User: The target is an anti-anti-sigma factor from Amycolatopsis xylanica, possibly just one domain of it, and the binder is a nanobody. Both are numbered sequentially, with no antibody numbering scheme.

Target: MDFTMTKTEQAGIEVLTVIGDIDALSVTEFAEIVSAAVESTCDRPVKAFVLDMNSVSFCSVGGLDVLLTAQRKARSAGVHMAVTAGTPVMDRVLTLADPARTVAAYSDREHAVRQCALTTSMV

Starting nanobody: EVQLVESGGGLVQAGDSLRLSCTASGRTSSIFNTAWFRQAPGKEREFVSVINWLTRRTDYADSVRGRFSISADSAKNTVYLQMNSLKPEDTAVYYCAVNQEYRYGGSSREENYDHWGQGTQVTVSS

Modelled complex:
Amino acid sequence: MDFTMTKTEQAGIEVLTVIGDIDALSVTEFAEIVSAAVESTCDRPVKAFVLDMNSVSFCSVGGLDVLLTAQRKARSAGVHMAVTAGTPVMDRVLTLADPARTVAAYSDREHAVRQCALTTSMV
Amino acid sequence: EVQLVESGGGLVQAGDSLRLSCTASGRTSSIFNTAWFRQAPGKEREFVSVINWLTRRTDYADSVRGRFSISADSAKNTVYLQMNSLKPEDTAVYYCAVNQEYRYGGSSREENYDHWGQGTQVTVSS
């Protein structure tokens, strides 16, 4: 099923939770939302957010390209984007397409939030 | 949790303009979309317009495209619907609604909206 998304906050860090499938039909909309999340975070005092993908059931190659593109955008904007990738779906995708580990990936939401908090704690 | 207050409705003549406001309070940080729907007497509620707070994308029902304009003021947690060139067919109760769960492809579907205002009457006389 195509994806849904919610926004929550944990320990002062915004968490975008993605549930479902990122496929050829939905990938463009997913890209727009993630890109806008980077831009929105860039304008906030806490310059980090978590993209929680541990409820993603399927992620196409196009969906991974969205993550790589968003990571480059976040880096250039001074935003720390932490991704959860503790499921076999996400682990396989990132292992194949991001061997240099340019995406900051963690096994669970708690680790991703902790890293974001450490990155921004000097404010 | 989230409360919505509409204002700006009234009685006007065909060709006039009105501006509706929808102000959100409470737990507003989780809102993805704010939309306007309307319901004329004896008809089903229909989609009018939507704005996404994160992406700022807007969309409109075909019946109002080019005449209505939706905008948002994040400092006031307020969404506006500017309604120009009003027609008697635009007579309805106008509702604002928000969703806190984004669903792919579902921004115009009323069942995807979690919180609703009480509505404001717009009456356009001929």

How does this design sit?

Advisor: It spans an N-terminal strand of the target and a neighboring helix. In CDR1, the nanobody's Phe32 lies against target Met5, Thr6 and Lys7. In CDR2, Leu54, Thr55 and Arg57 meet the helix. CDR3 runs beside the strand, where its Tyr102 and Tyr104 form backbone hydrogen bonds with target Met5 and Phe3. All structures and binding outcomes here are computational predictions, not measurements.

User: Each trial mutates the best nanobody so far, the reference, and is compared with it. What does N112R do in CDR3?

Advisor: Asn112 has no stable contact with the target, yet computed binding goes down. The arginine makes none either, so the contacts offer no explanation. The starting design remains the reference.

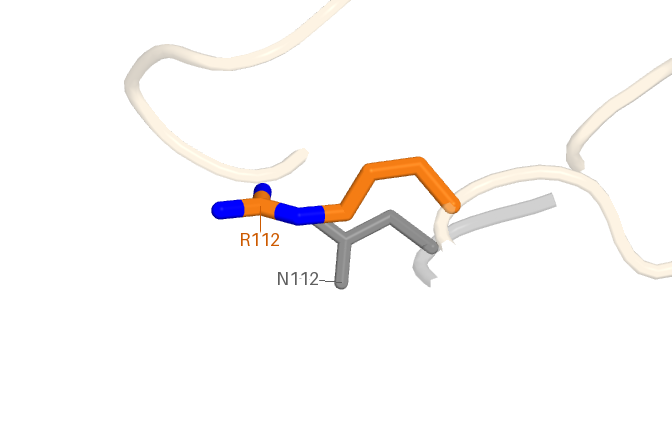
N112R, with no target residue near enough to draw; close-ups show old side chains in gray, new ones in orange and target residues in blue. Each close-up shows one of several predicted models, with close polar atoms joined by dashes; the text follows the consensus of the predictions, so the two can differ.

User: What about R57S in CDR2?

Advisor: Arg57 forms a salt bridge with Glu32 on the target helix. With serine, computed binding falls. Short and uncharged, it has no lasting contact, and the lost charge pair is the likely cost.

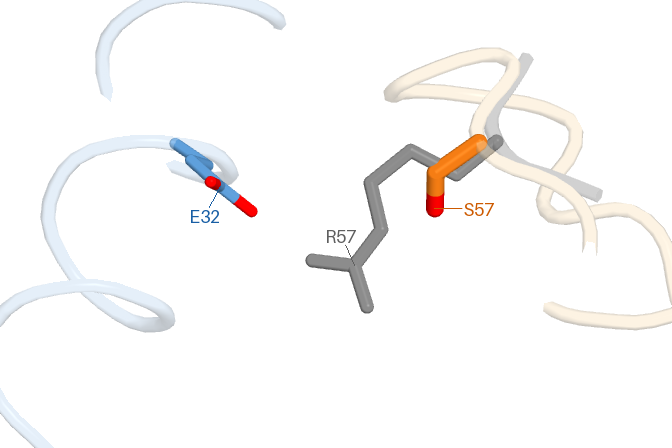
R57S beside target Glu32.

User: And Y104D?

Advisor: Tyr104 rests against target Asp2, Leu25, Ser26 and Glu29, and hydrogen-bonds to the backbones of Phe3 and Leu25. Computed binding drops steeply, and no reliable binding pose emerges. Aspartate probably fails to cover Leu25 while bringing negative charge close to two acidic target residues.

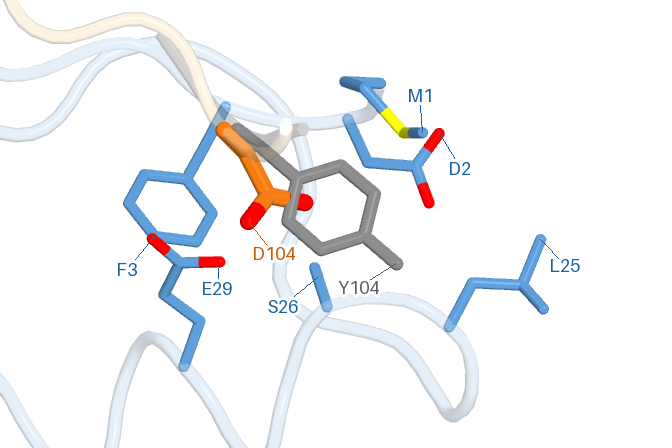
Y104D among target Asp2, Phe3, Leu25, Ser26 and Glu29.

User: How does Y104H fare together with G105A?

Advisor: This replaces the same tyrosine, plus a glycine that only grazes target Glu29. Computed binding goes far down. His104 touches target Asp2 and hydrogen-bonds to Glu29, but gives up Phe3, Leu25 and Ser26. Ala105 brushes Asp2, and the nanobody's Leu54 loses target Ala37. A more polar ring may suit this patch poorly, though the alanine could also be constraining the loop.

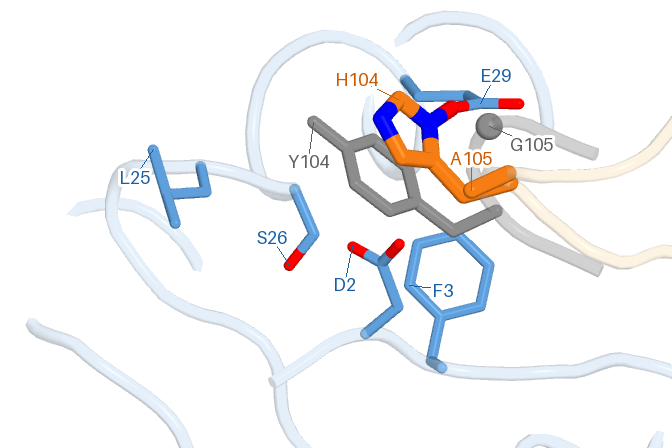
Y104H and G105A near target Asp2, Phe3, Leu25, Ser26 and Glu29.

User: What happens with E101T and Y104G?

Advisor: Glu101 lies along target Thr4 and Thr6, hydrogen-bonding to Thr4, while Tyr104 covers the Leu25 patch. The pair lowers computed binding. Thr101 touches just Thr6, and Gly104 retains only the backbone bond to Phe3. Leaving the patch bare is a plausible cause, but the two effects cannot be separated.

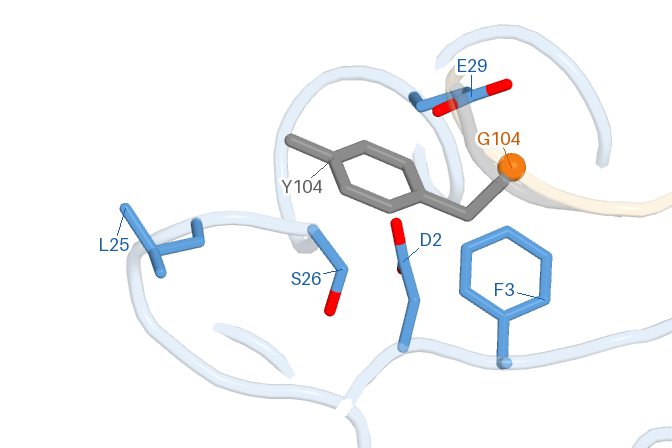
Y104G with target Asp2, Phe3, Leu25, Ser26 and Glu29.

User: Suppose the mutation is Y104F.

Advisor: That removes only the hydroxyl from the ring covering the patch. Computed binding holds about level. Phenylalanine keeps the packing and the backbone bond, adds contact with target Phe3, and loses the hydrogen bond to Leu25, so the hydroxyl appears dispensable. The reference stays as it is.

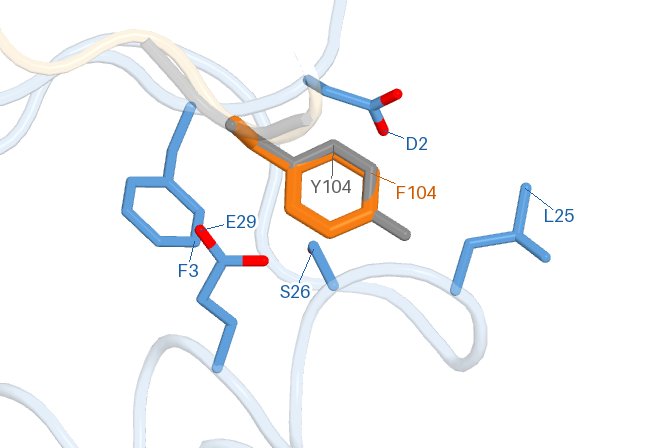
Y104F beside target Asp2, Phe3, Leu25, Ser26 and Glu29.

User: What comes of combining S29Y, L54I and Y104G?

Advisor: Ser29 makes a backbone hydrogen bond to target Lys7, Leu54 sits on target Ala36 and Ala37, and Tyr104 covers Leu25. Computed binding plunges, leaving no dependable pose. Disturbing all three loops at once may be too much, and no single mutation can be blamed.

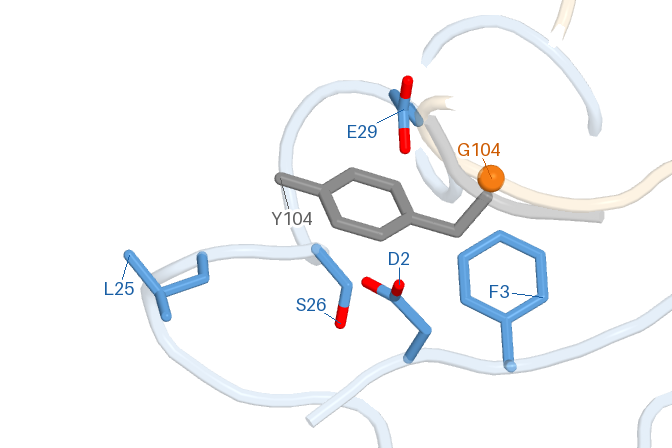
Y104G near target Asp2, Phe3, Leu25, Ser26 and Glu29.

User: And F32V with L54I?

Advisor: Phe32 covers target Met5 through Lys7, and Leu54 covers the two helix alanines. There is a large fall in computed binding, and the pose is uncertain. Both replacements are hydrophobic, so shape may matter: valine has less reach than phenylalanine, and isoleucine branches closer to the backbone than leucine.

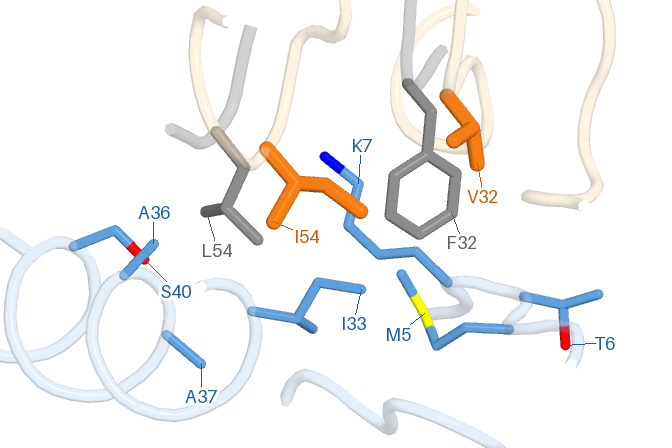
L54I and F32V with target Met5, Thr6, Lys7, Ile33, Ala36 and Ala37.

User: What does L54R do alone?

Advisor: It replaces the leucine on target Ala36 and Ala37. Computed binding goes down sharply, with no trustworthy pose. That small nonpolar surface probably accommodates a long, charged side chain poorly.

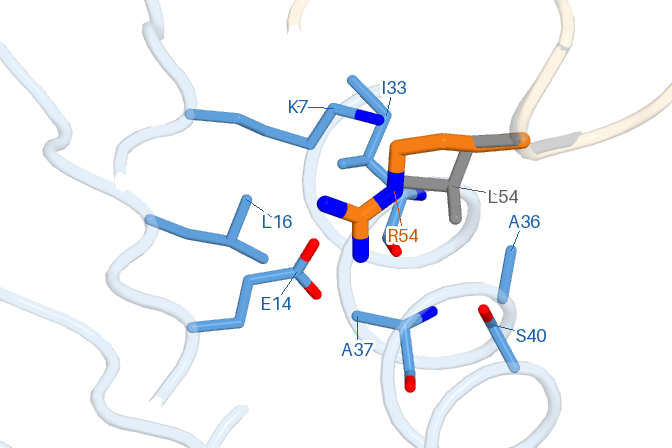
L54R laid onto the reference pose, near target Leu16, Ile33, Ala36 and Ala37.

User: How about F32H, R103P and Y104F?

Advisor: Phe32 lies on the target strand, Arg103 touches target Thr4, and Tyr104 covers the Leu25 patch. Computed binding sinks a long way, and the complex cannot be placed confidently. Since Y104F alone is neutral, suspicion falls on the others. Histidine makes the strand contact more polar, and proline may distort the CDR3 backbone beside it.

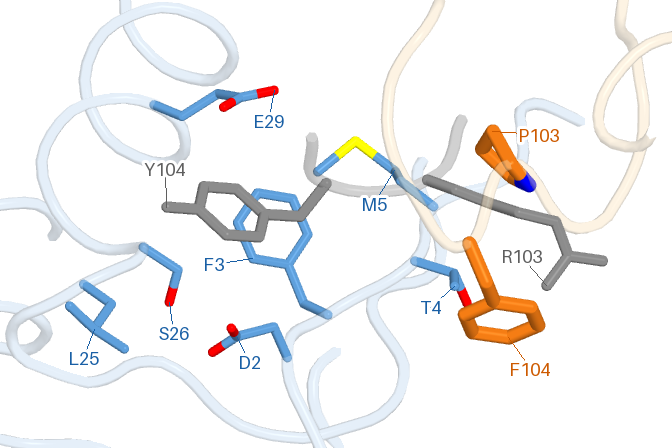
Y104F and R103P laid onto the reference pose, with target Phe3, Thr4, Leu25 and Glu29.

User: What follows from E101I with Y104L?

Advisor: Glu101 hydrogen-bonds to target Thr4, and Tyr104 bonds to the backbones of target Phe3 and Leu25. Computed binding goes up, and this variant becomes the reference. Ile101 lightly touches target Thr4 through Thr6, while Leu104 nestles against Leu25, Ser26 and Glu29 without those hydrogen bonds. The nanobody's Ile31 gains a backbone bond to target Lys7, and its Tyr102 loses contact with Phe3.

Nonpolar coverage at 104 seems to matter more than a ring, and removing Glu101's charge may help against an acidic target. Neither mutation can take sole credit.

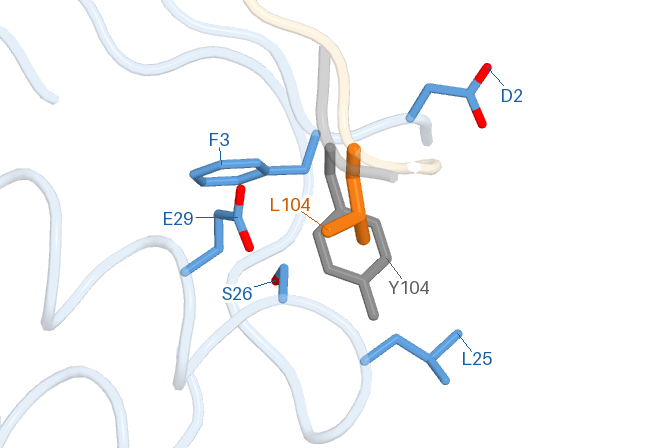
Y104L among target Asp2, Phe3, Leu25, Ser26 and Glu29.

User: On that reference, what does Y102D do?

Advisor: Tyr102 pairs its backbone with target Met5, lies against Met5, Glu29 and Ile33, and hydrogen-bonds to Glu29. Computed binding tumbles, and no credible pose remains. Aspartate likely cannot bridge strand and helix as the ring does, and it may repel Glu29.

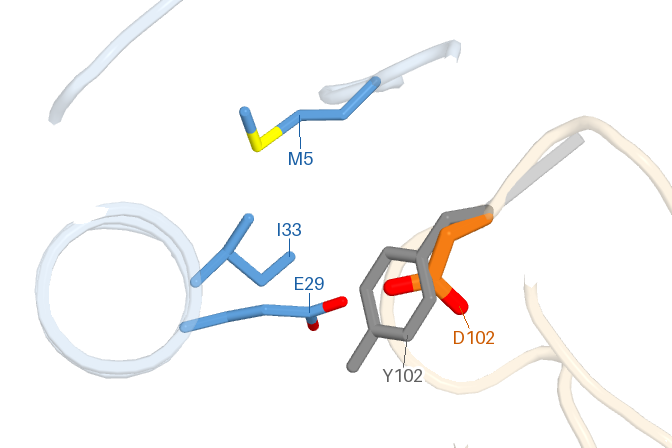
Y102D with target Met5, Glu29 and Ile33.

User: And S30Q, F32T and L54M together?

Advisor: Ser30 just brushes target Lys7, Phe32 covers the strand, and Leu54 meets the helix. The result is a steep decline in computed binding, without a settled pose. Threonine's smaller, more polar surface or methionine's flexibility could contribute, but the effects are entangled.

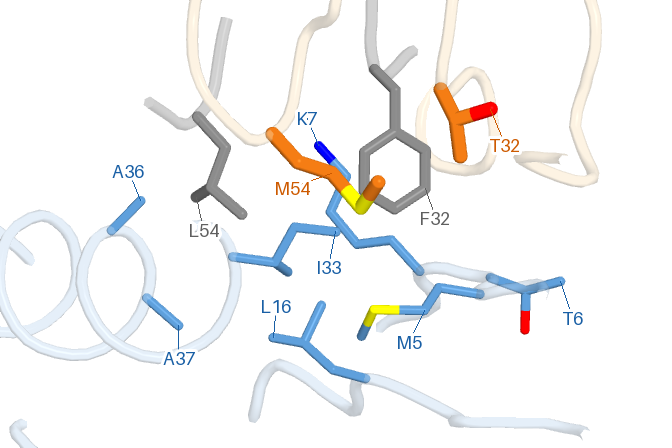
L54M and F32T near target Met5, Thr6, Lys7, Ile33, Ala36 and Ala37.

User: What about I101N, Y102N and R103N?

Advisor: Ile101 and Arg103 skim the target strand, while Tyr102 reaches across to the helix. Computed binding goes down heavily, and the pose is unreliable. Losing the tyrosine's ring could account for much of this, as Y102D suggests, though its neighbors change too.

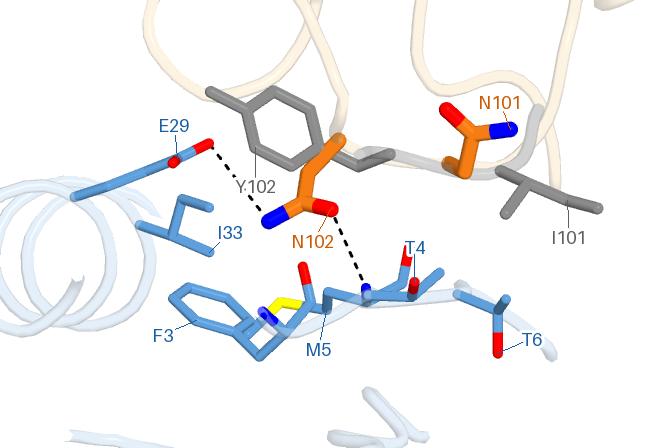
Y102N and I101N with target Thr4, Met5, Thr6, Glu29 and Ile33.

User: How do S29N, R56K and N112R fare?

Advisor: Ser29 has its backbone bond to target Lys7, while Arg56 and Asn112 have no consistent contact. Computed binding rises, and all three mutations enter the reference. Asn29 keeps the Lys7 bond and adds a hydrogen bond to target Glu9, whereas Lys56 and Arg112 remain unengaged. The new bond is a plausible reason, but it is not tested alone. N112R by itself lowers computed binding in the starting design, so its presence here does not show that it helps.

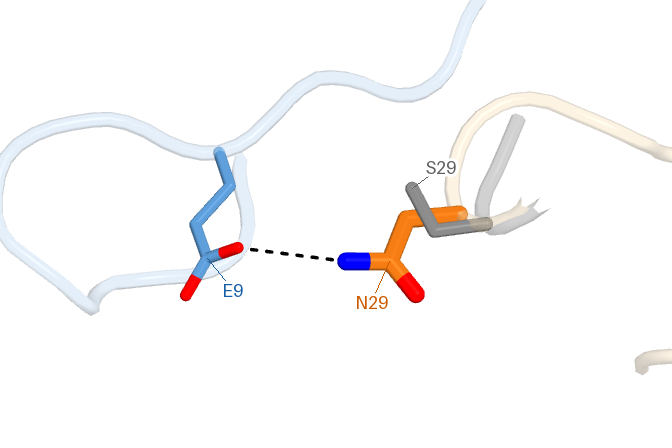
S29N beside target Glu9.

User: What does Q100V do in CDR3?

Advisor: Gln100 makes only glancing contact with target Met5 and Thr6. Up goes computed binding, making this the reference. Valine touches the same residues just as lightly, so the contacts do not explain the gain.

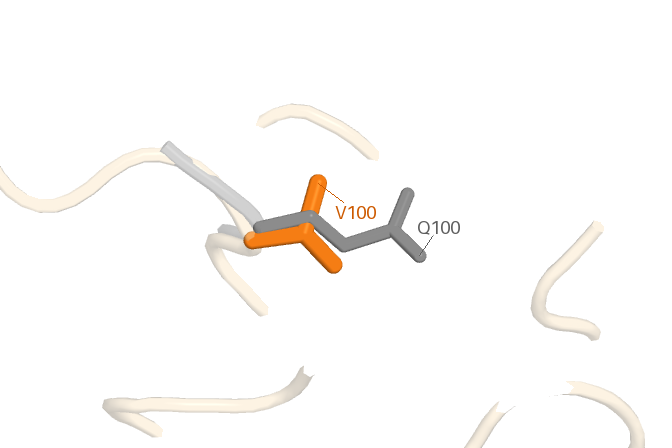
Q100V, with no target residue close enough to draw.

User: Which design is best overall?

Advisor: That last one, carrying S29N, R56K, Q100V, E101I, Y104L and N112R. Its computed binding is far above the starting design's, and its interface is confidently predicted.

Final nanobody: EVQLVESGGGLVQAGDSLRLSCTASGRTNSIFNTAWFRQAPGKEREFVSVINWLTKRTDYADSVRGRFSISADSAKNTVYLQMNSLKPEDTAVYYCAVNVIYRLGGSSREERYDHWGQGTQVTVSS

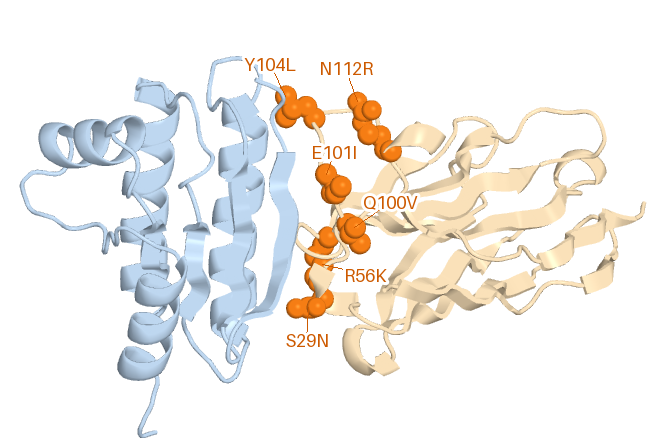
The final complex, with the target pale blue, the nanobody pale orange and side chains that differ from the start as orange spheres.

User: So what does this target want from a binder?

Advisor: The predictions favor gripping its strand and helix together. Nanobody Tyr102 links the two, pairing with target Met5, covering Ile33 and hydrogen-bonding to Glu29. Position 104 suits a sizable hydrophobic side chain over target Leu25: leucine, phenylalanine or tyrosine. Arg57 supplies a positive partner for target Glu32.

They also favor keeping nanobody Phe32 against target Met5 through Lys7 and Leu16, and Leu54 against Ile33, Ala36 and Ala37. Every variant altering either has much lower computed binding, although only L54R is tested alone. At the edges, valine at 100 is favored, with less direct support for isoleucine at 101 and asparagine at 29.

The models argue against aspartate at 102 or 104, arginine at 54, and small or polar replacements for the side chains covering the target's nonpolar patches.